# Designing a nanobody against a bacterial mRNA interferase

Target, a bacterial mRNA interferase: MSSYLKLSVRQILSIKPSTPTINPQRGEIWWVNFDPSTGEEIKKTRPAVIITAPGMGRSQLKIVVPIIGWKPHYTKYLWMFKLSPSKTNGLTKESSADASQVKSISVQRFGKQIGIVTADELDNILAAVALVIGYNP

Starting nanobody, numbered sequentially along the chain: QLQLVESGGGLVQPGGSLRLSCEASGFTFSRLFFGWYRQAPGKQRELVAFITREGKANYADSVKGRFTISRDNAKNTVYLQMNSLRPEDTAIYYCAALLVSSTEFGWYWGKGTPVTVSS

Predicted complex (target, then binder):
Amino acid sequence: MSSYLKLSVRQILSIKPSTPTINPQRGEIWWVNFDPSTGEEIKKTRPAVIITAPGMGRSQLKIVVPIIGWKPHYTKYLWMFKLSPSKTNGLTKESSADASQVKSISVQRFGKQIGIVTADELDNILAAVALVIGYNP
Amino acid sequence: QLQLVESGGGLVQPGGSLRLSCEASGFTFSRLFFGWYRQAPGKQRELVAFITREGKANYADSVKGRFTISRDNAKNTVYLQMNSLRPEDTAIYYCAALLVSSTEFGWYWGKGTPVTVSS
């Protein structure tokens, strides 16, 4: 007779070493892995700005707006807000926040923080989201 | 408190023009986003035109090329120039302001100004 009361793989995976818990905050820009995706959904690992409202606690879901490379024809779309590189936002090229791709994602999709948007940048992104969802109470 | 007062509505024949004005007070005008919305009887309120703090405008497909939204920060006024008016443009037109900041988010509405396009 031998004892097979060893921890299961599931039990071993539930016993975690002490690690820092990330909690991306509103206005921060982080690398986010958007794969897998389907159709015209945003793909690849890209920057994204967190827009989750303050006071939502330590939820494991964050609402984000993806950031893509800028193209001149985006000026036609109010849901596209241009983001120029700055020291604080940490972007390296002319970019756009694409509010039409707003989504809720797991914190597990987050990589490294890139920077933080200014208050004015955040305000414009939030206005674009309100327009794209038709919120005007 | 933020207040919006529309003017310039009225009765006009098809093909005619009107200019709506919306004067805003009680907040820093340059920090507001503005829109014109309209509501016809029995229909949902719909966006007609929207203008950002920076002056970028967008329009509903039904009014593109006929209507122009603009803002004058010196006069604290937003305009809607309506040309080539059609009977289907008949509605109550509302000026709206969107306040977005780190601590506030809110829509503010005027009382509306009626526009009737009829022969």

Every structure and binding outcome described here is computed, not measured.

## Around the target's helix and terminal loop

The binder's V100, in CDR3, rests against the target's D123 and L126. V to W at position 100: keep or toss? Toss; predicted binding worsens. The variant has no reliable pose, perhaps because tryptophan is too bulky for this spot on the helix.

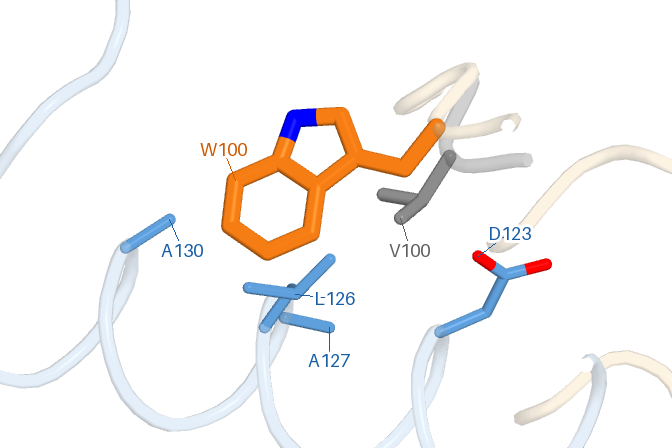
V to W at position 100, with the old side chain gray, the new one orange, and target D123, L126, A127 and A130 blue. Dashes in these pictures mark polar contacts in a single prediction; a bond that most other predictions lack is treated as absent in the text.

In CDR2, F50 packs against the target's L131. Would F to L at position 50 make the binder better? Probably not; it looks worse in the prediction. Its placement becomes uncertain, and the smaller leucine may cover L131 less well than the ring does.

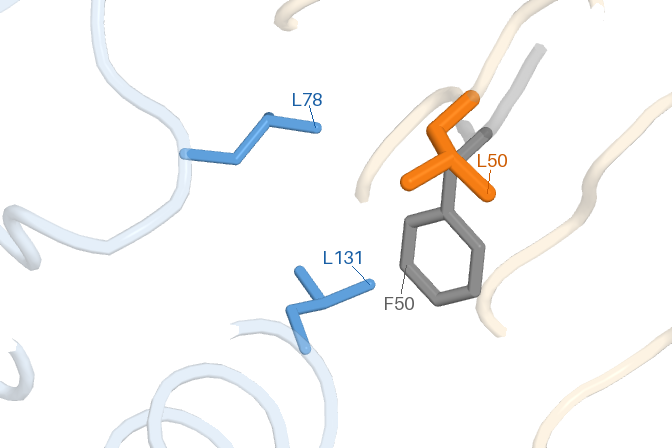
F to L at position 50, beside target L78 and L131.

E54, in CDR2, hydrogen-bonds to the target's N124 but lies near the like-charged D120. What does E to N at position 54 do to binding? It is predicted to weaken. Removing a repulsion sounds helpful, and with no dependable pose, the contacts cannot explain the result.

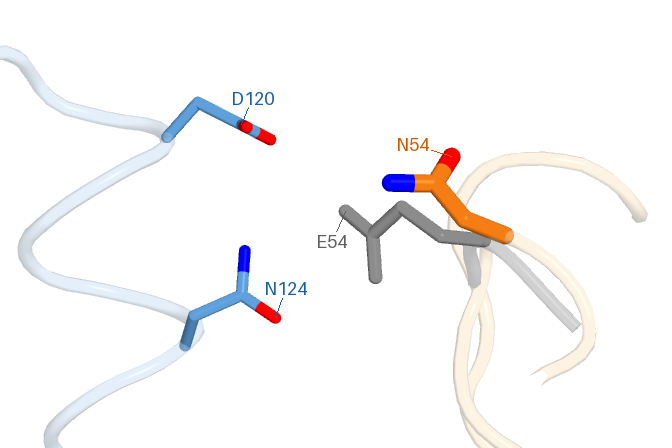
E to N at position 54, overlaid on the earlier pose with target D120 and N124.

CDR2's R53 forms salt bridges with the target's D120 and D123 and packs against the latter. R to H at position 53: keep or toss? Toss; computed binding worsens. No clear pose emerges, plausibly because histidine, shorter and mostly uncharged, pairs poorly with these aspartates.

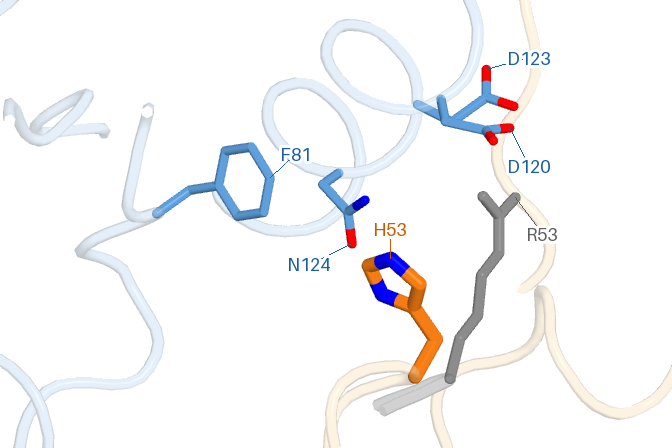
R to H at position 53, with target F81, D120, D123 and N124.

W107, in CDR3, lies along the target's Y135, N136 and P137 and hydrogen-bonds to the Y135 backbone. Would W to N at position 107 improve the binder? Probably not; it is predicted to be worse. The binding geometry is unresolved, and asparagine likely offers this loop too little surface.

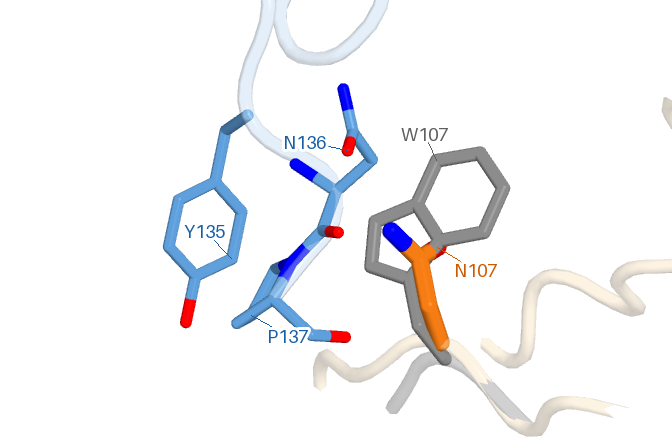
W to N at position 107, overlaid on the earlier pose with target Y135, N136 and P137.

In CDR1, F33 presses on the target's D123, N124 and A127. How does F to P at position 33 affect binding? Modelled binding becomes weaker, and the variant cannot be placed reliably. Proline removes the aromatic ring and restricts the backbone, and either could be responsible.

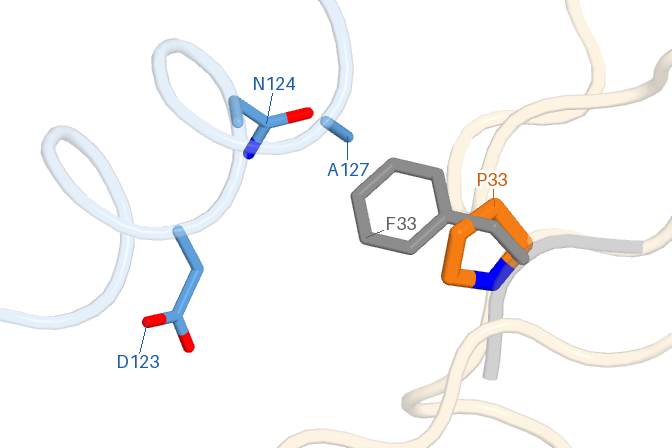
F to P at position 33, overlaid on the earlier pose with target D123, N124 and A127.

## CDR2 and the surface around the target's L78

The starting sequence is still the best design so far, and its K56, in CDR2, only grazes the target's T75. K to L at position 56: keep or toss? Keep; predicted binding improves, and the mutation is carried forward. L56 makes no lasting target contact, but the binder's N58 now packs against the target's Y77, so the benefit may be indirect.

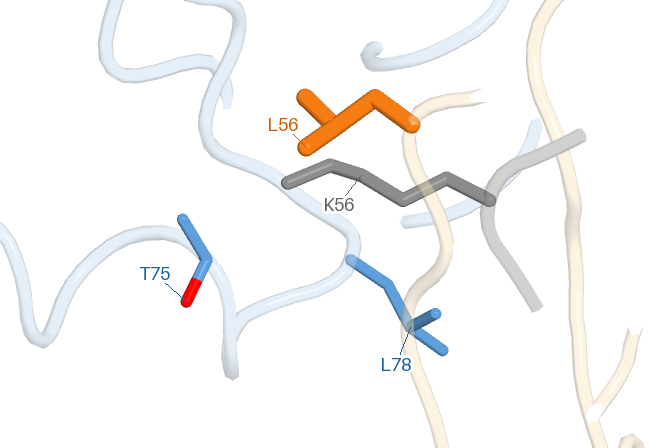
K to L at position 56, near target T75 and L78.

With L56 in place, the binder's F50 still sits against the target's L131. Would F to L at position 50 help in this setting? Probably not; the prediction is far worse. The pose is again uncertain, suggesting that hydrophobicity alone cannot replace the ring's size and shape.

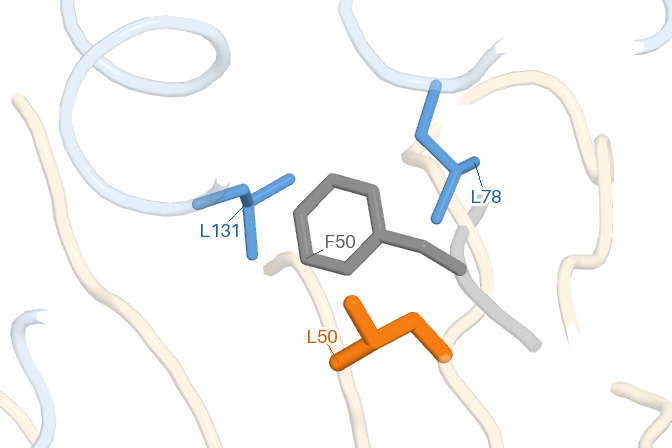
F to L at position 50, shown with target L78 and L131.

T52, in CDR2, makes only glancing contact with the target's N124. What consequence does T to R at position 52 have? Predicted binding becomes much stronger, making this the best design so far. R52 hydrogen-bonds to the target's L78 and N124 backbones and the N124 side chain, and packs against F81.

The binder gives up hydrogen bonds from E54 to the target's N124 and from K64 to the target's K76 backbone, along with N58's packing on the target's Y77. Arginine's reach and hydrogen-bond donors likely more than repay these losses by linking the target's loop and helix.

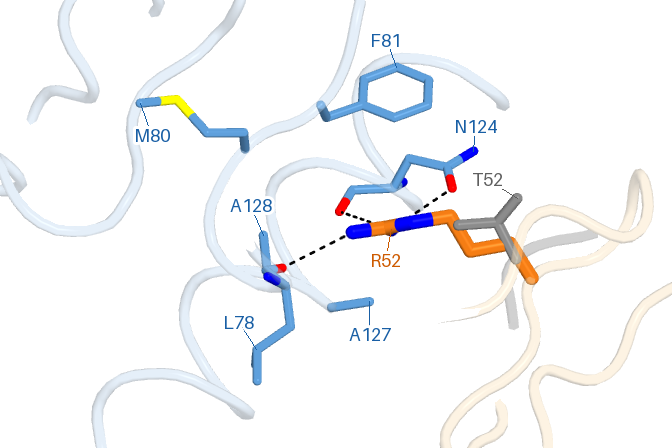
T to R at position 52, among target L78, M80, F81 and N124.

## The rim and centre of the interface

The best design so far carries L56 and R52, and its F105, in CDR3, leans on the target's A130 and Y135. F to I at position 105: keep or toss? Keep; computed binding improves, so I105 stays. It only brushes the target's L126 and Y135, so the contacts do not explain the gain, though a more compact hydrophobic group may fit more easily.

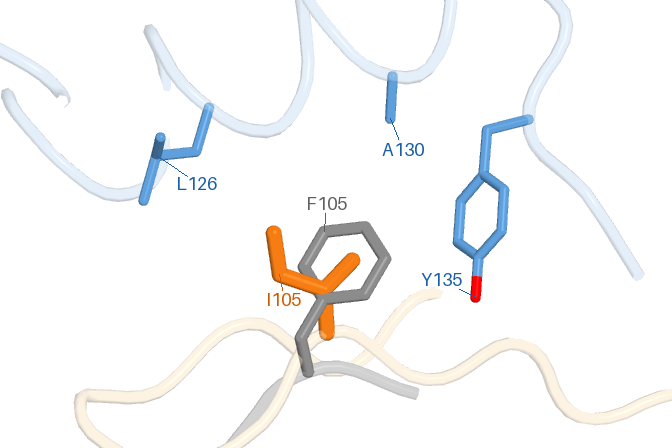
F to I at position 105, with target L126, A130 and Y135.

CDR2's A57 just reaches the target's T75. Would A to H at position 57 make the binder better? Probably not; it looks worse in the model. Histidine makes the same faint contact, leaving the cause unclear.

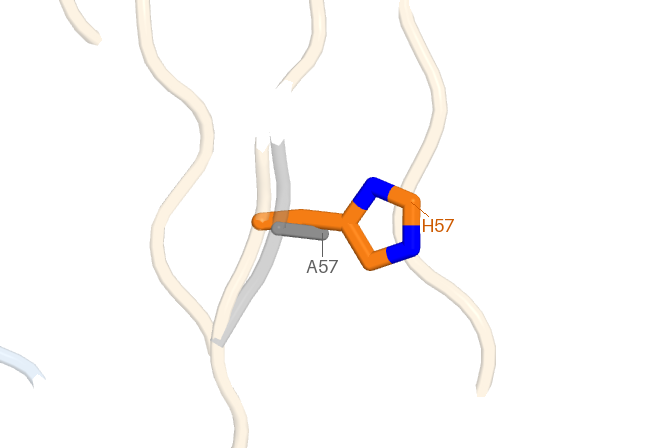
A to H at position 57, with no target residue close enough to be drawn.

The binder's F50 lies against the target's L131. What happens to binding with F to N at position 50? It is predicted to become much weaker, with no trustworthy pose. A small polar amide is presumably a poor partner for L131, and together with the leucine variants this points to a need for a large nonpolar ring.

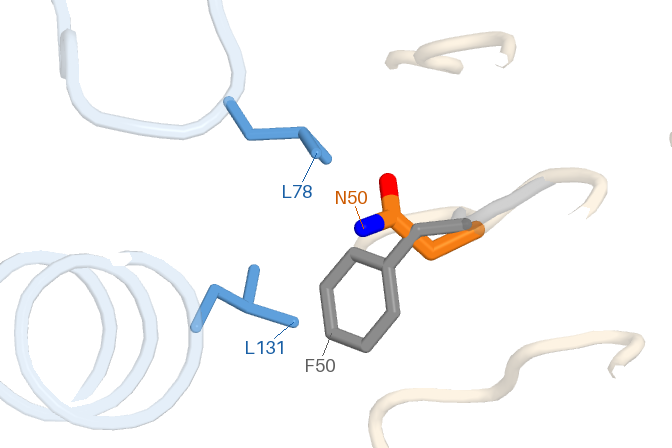
F to N at position 50, overlaid on the earlier pose with target L78 and L131.

S101, in CDR3, lightly touches the target's D123. S to D at position 101: keep or toss? Either; predicted binding is about the same, and the best design so far retains serine. Aspartate also only skims D123, perhaps too loosely for the like charges to matter.

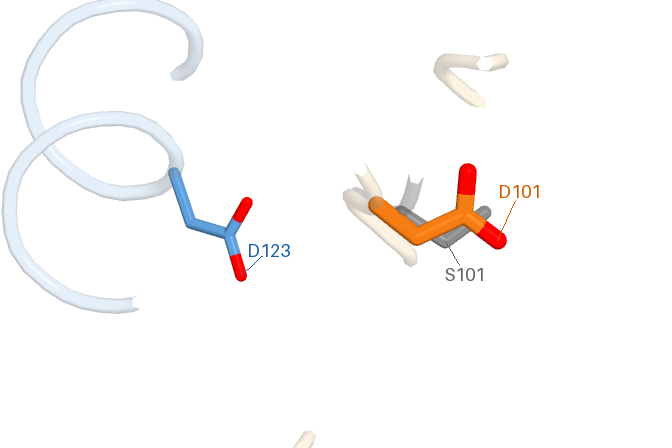
S to D at position 101, near target D123.

The binder's I105 brushes the target's L126 and Y135. Would I to N at position 105 be an improvement? Probably not; the computed result is far worse. N105 holds no stable target contact, and the binder's R52 trades its hydrogen bond to the target's N124 backbone for one to the M80 backbone. Nonpolar character seems to matter at position 105, even when contact is light.

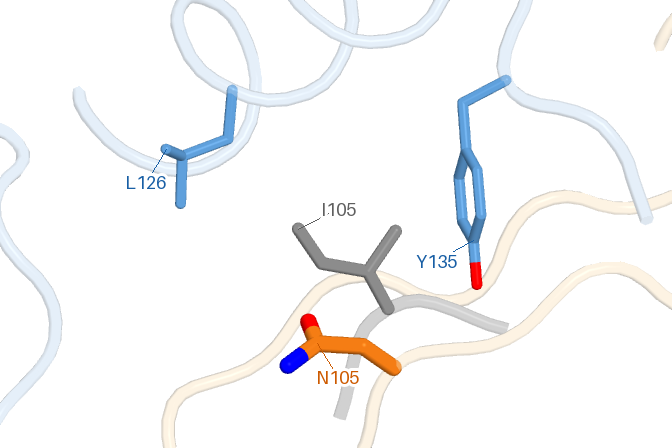
I to N at position 105, beside target L126 and Y135.

CDR1's F33 covers the target's D123, N124 and A127. What effect does F to V at position 33 have on binding? It is expected to become much weaker, and the pose is poorly defined. Since valine and proline both fall short, loss of the broad ring is the likely common cause.

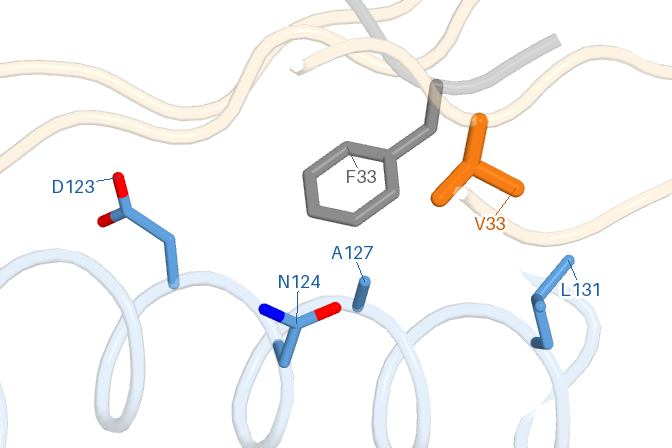
F to V at position 33, with target D123, N124, A127 and L131.

The binder's W107 packs along the target's Y135 to P137 and hydrogen-bonds to the Y135 backbone. W to F at position 107: keep or toss? Toss; modelled binding worsens. Phenylalanine preserves the packing but lacks the ring NH needed for that bond.

The binder also loses the hydrogen bonds from framework R45 to the target's N136, and F33's packing on the target's D123. New contacts, from binder L98, V100 and W109 to target Y135, A127 and the N136 backbone respectively, apparently do not compensate. Taken with the asparagine variant, this suggests that both a broad ring and a donor matter.

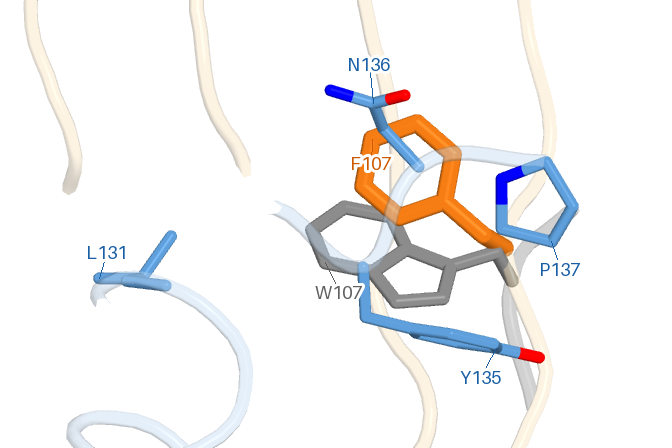
W to F at position 107, with target L131, Y135, N136 and P137.

The binder's R52 hydrogen-bonds to the target's L78 and N124 and rests on F81. Would R to T at position 52 make the binder better? Probably not; the prediction is far worse. Threonine scarcely reaches the target's N124, and although the binder's E54 regains its hydrogen bond there, this seems a poor substitute for the arginine's network.

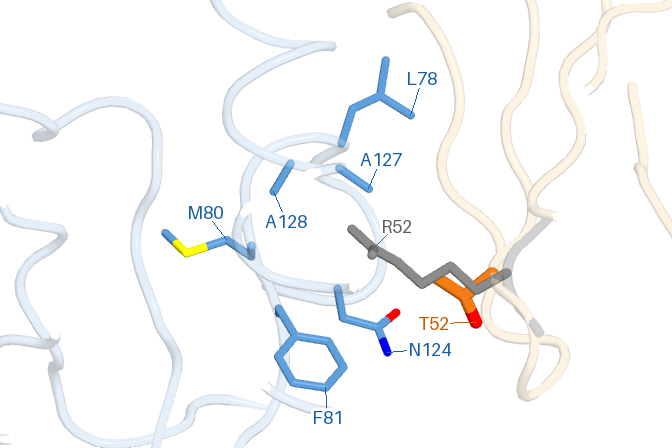
R to T at position 52, among target L78, M80, F81 and N124.

## The interface as a whole

The best design overall combines K to L at position 56, T to R at position 52 and F to I at position 105. It is predicted to bind far better than the start, and its interface is modelled with confidence.

Its sequence: QLQLVESGGGLVQPGGSLRLSCEASGFTFSRLFFGWYRQAPGKQRELVAFIRREGLANYADSVKGRFTISRDNAKNTVYLQMNSLRPEDTAIYYCAALLVSSTEIGWYWGKGTPVTVSS

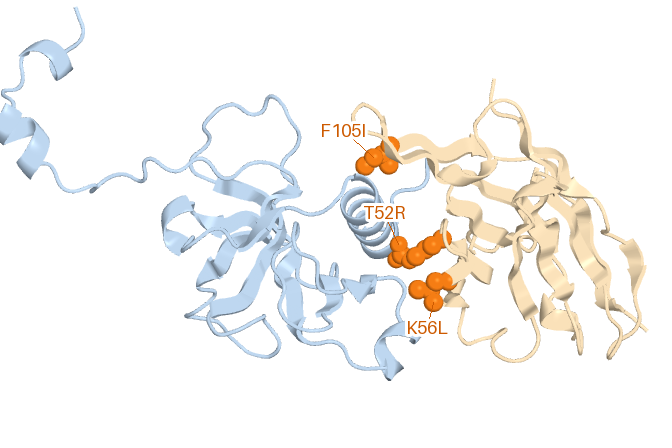
The final complex, with the target pale blue, the binder pale orange and the side chains that differ from the start as orange spheres.

Against this target, the predictions favor arginine at binder position 52, reaching the target's L78, F81 and N124, and positive charge from binder R31 and R53 facing the acidic patch at target D120 and D123. They favor phenylalanine at binder positions 33 and 50, against the target's helix. At position 107 they favor tryptophan, which holds the target's terminal loop together with framework R45 and W109.

At the binder's rim, the predictions prefer isoleucine at 105, leucine over lysine at 56, glutamate over asparagine at 54 and alanine over histidine at 57, while 101 accepts serine or aspartate. They argue against shrinking the aromatic residues at 33, 50 and 107, shortening the arginines at 52 and 53, putting bulky tryptophan at 100, or putting polar asparagine at 105.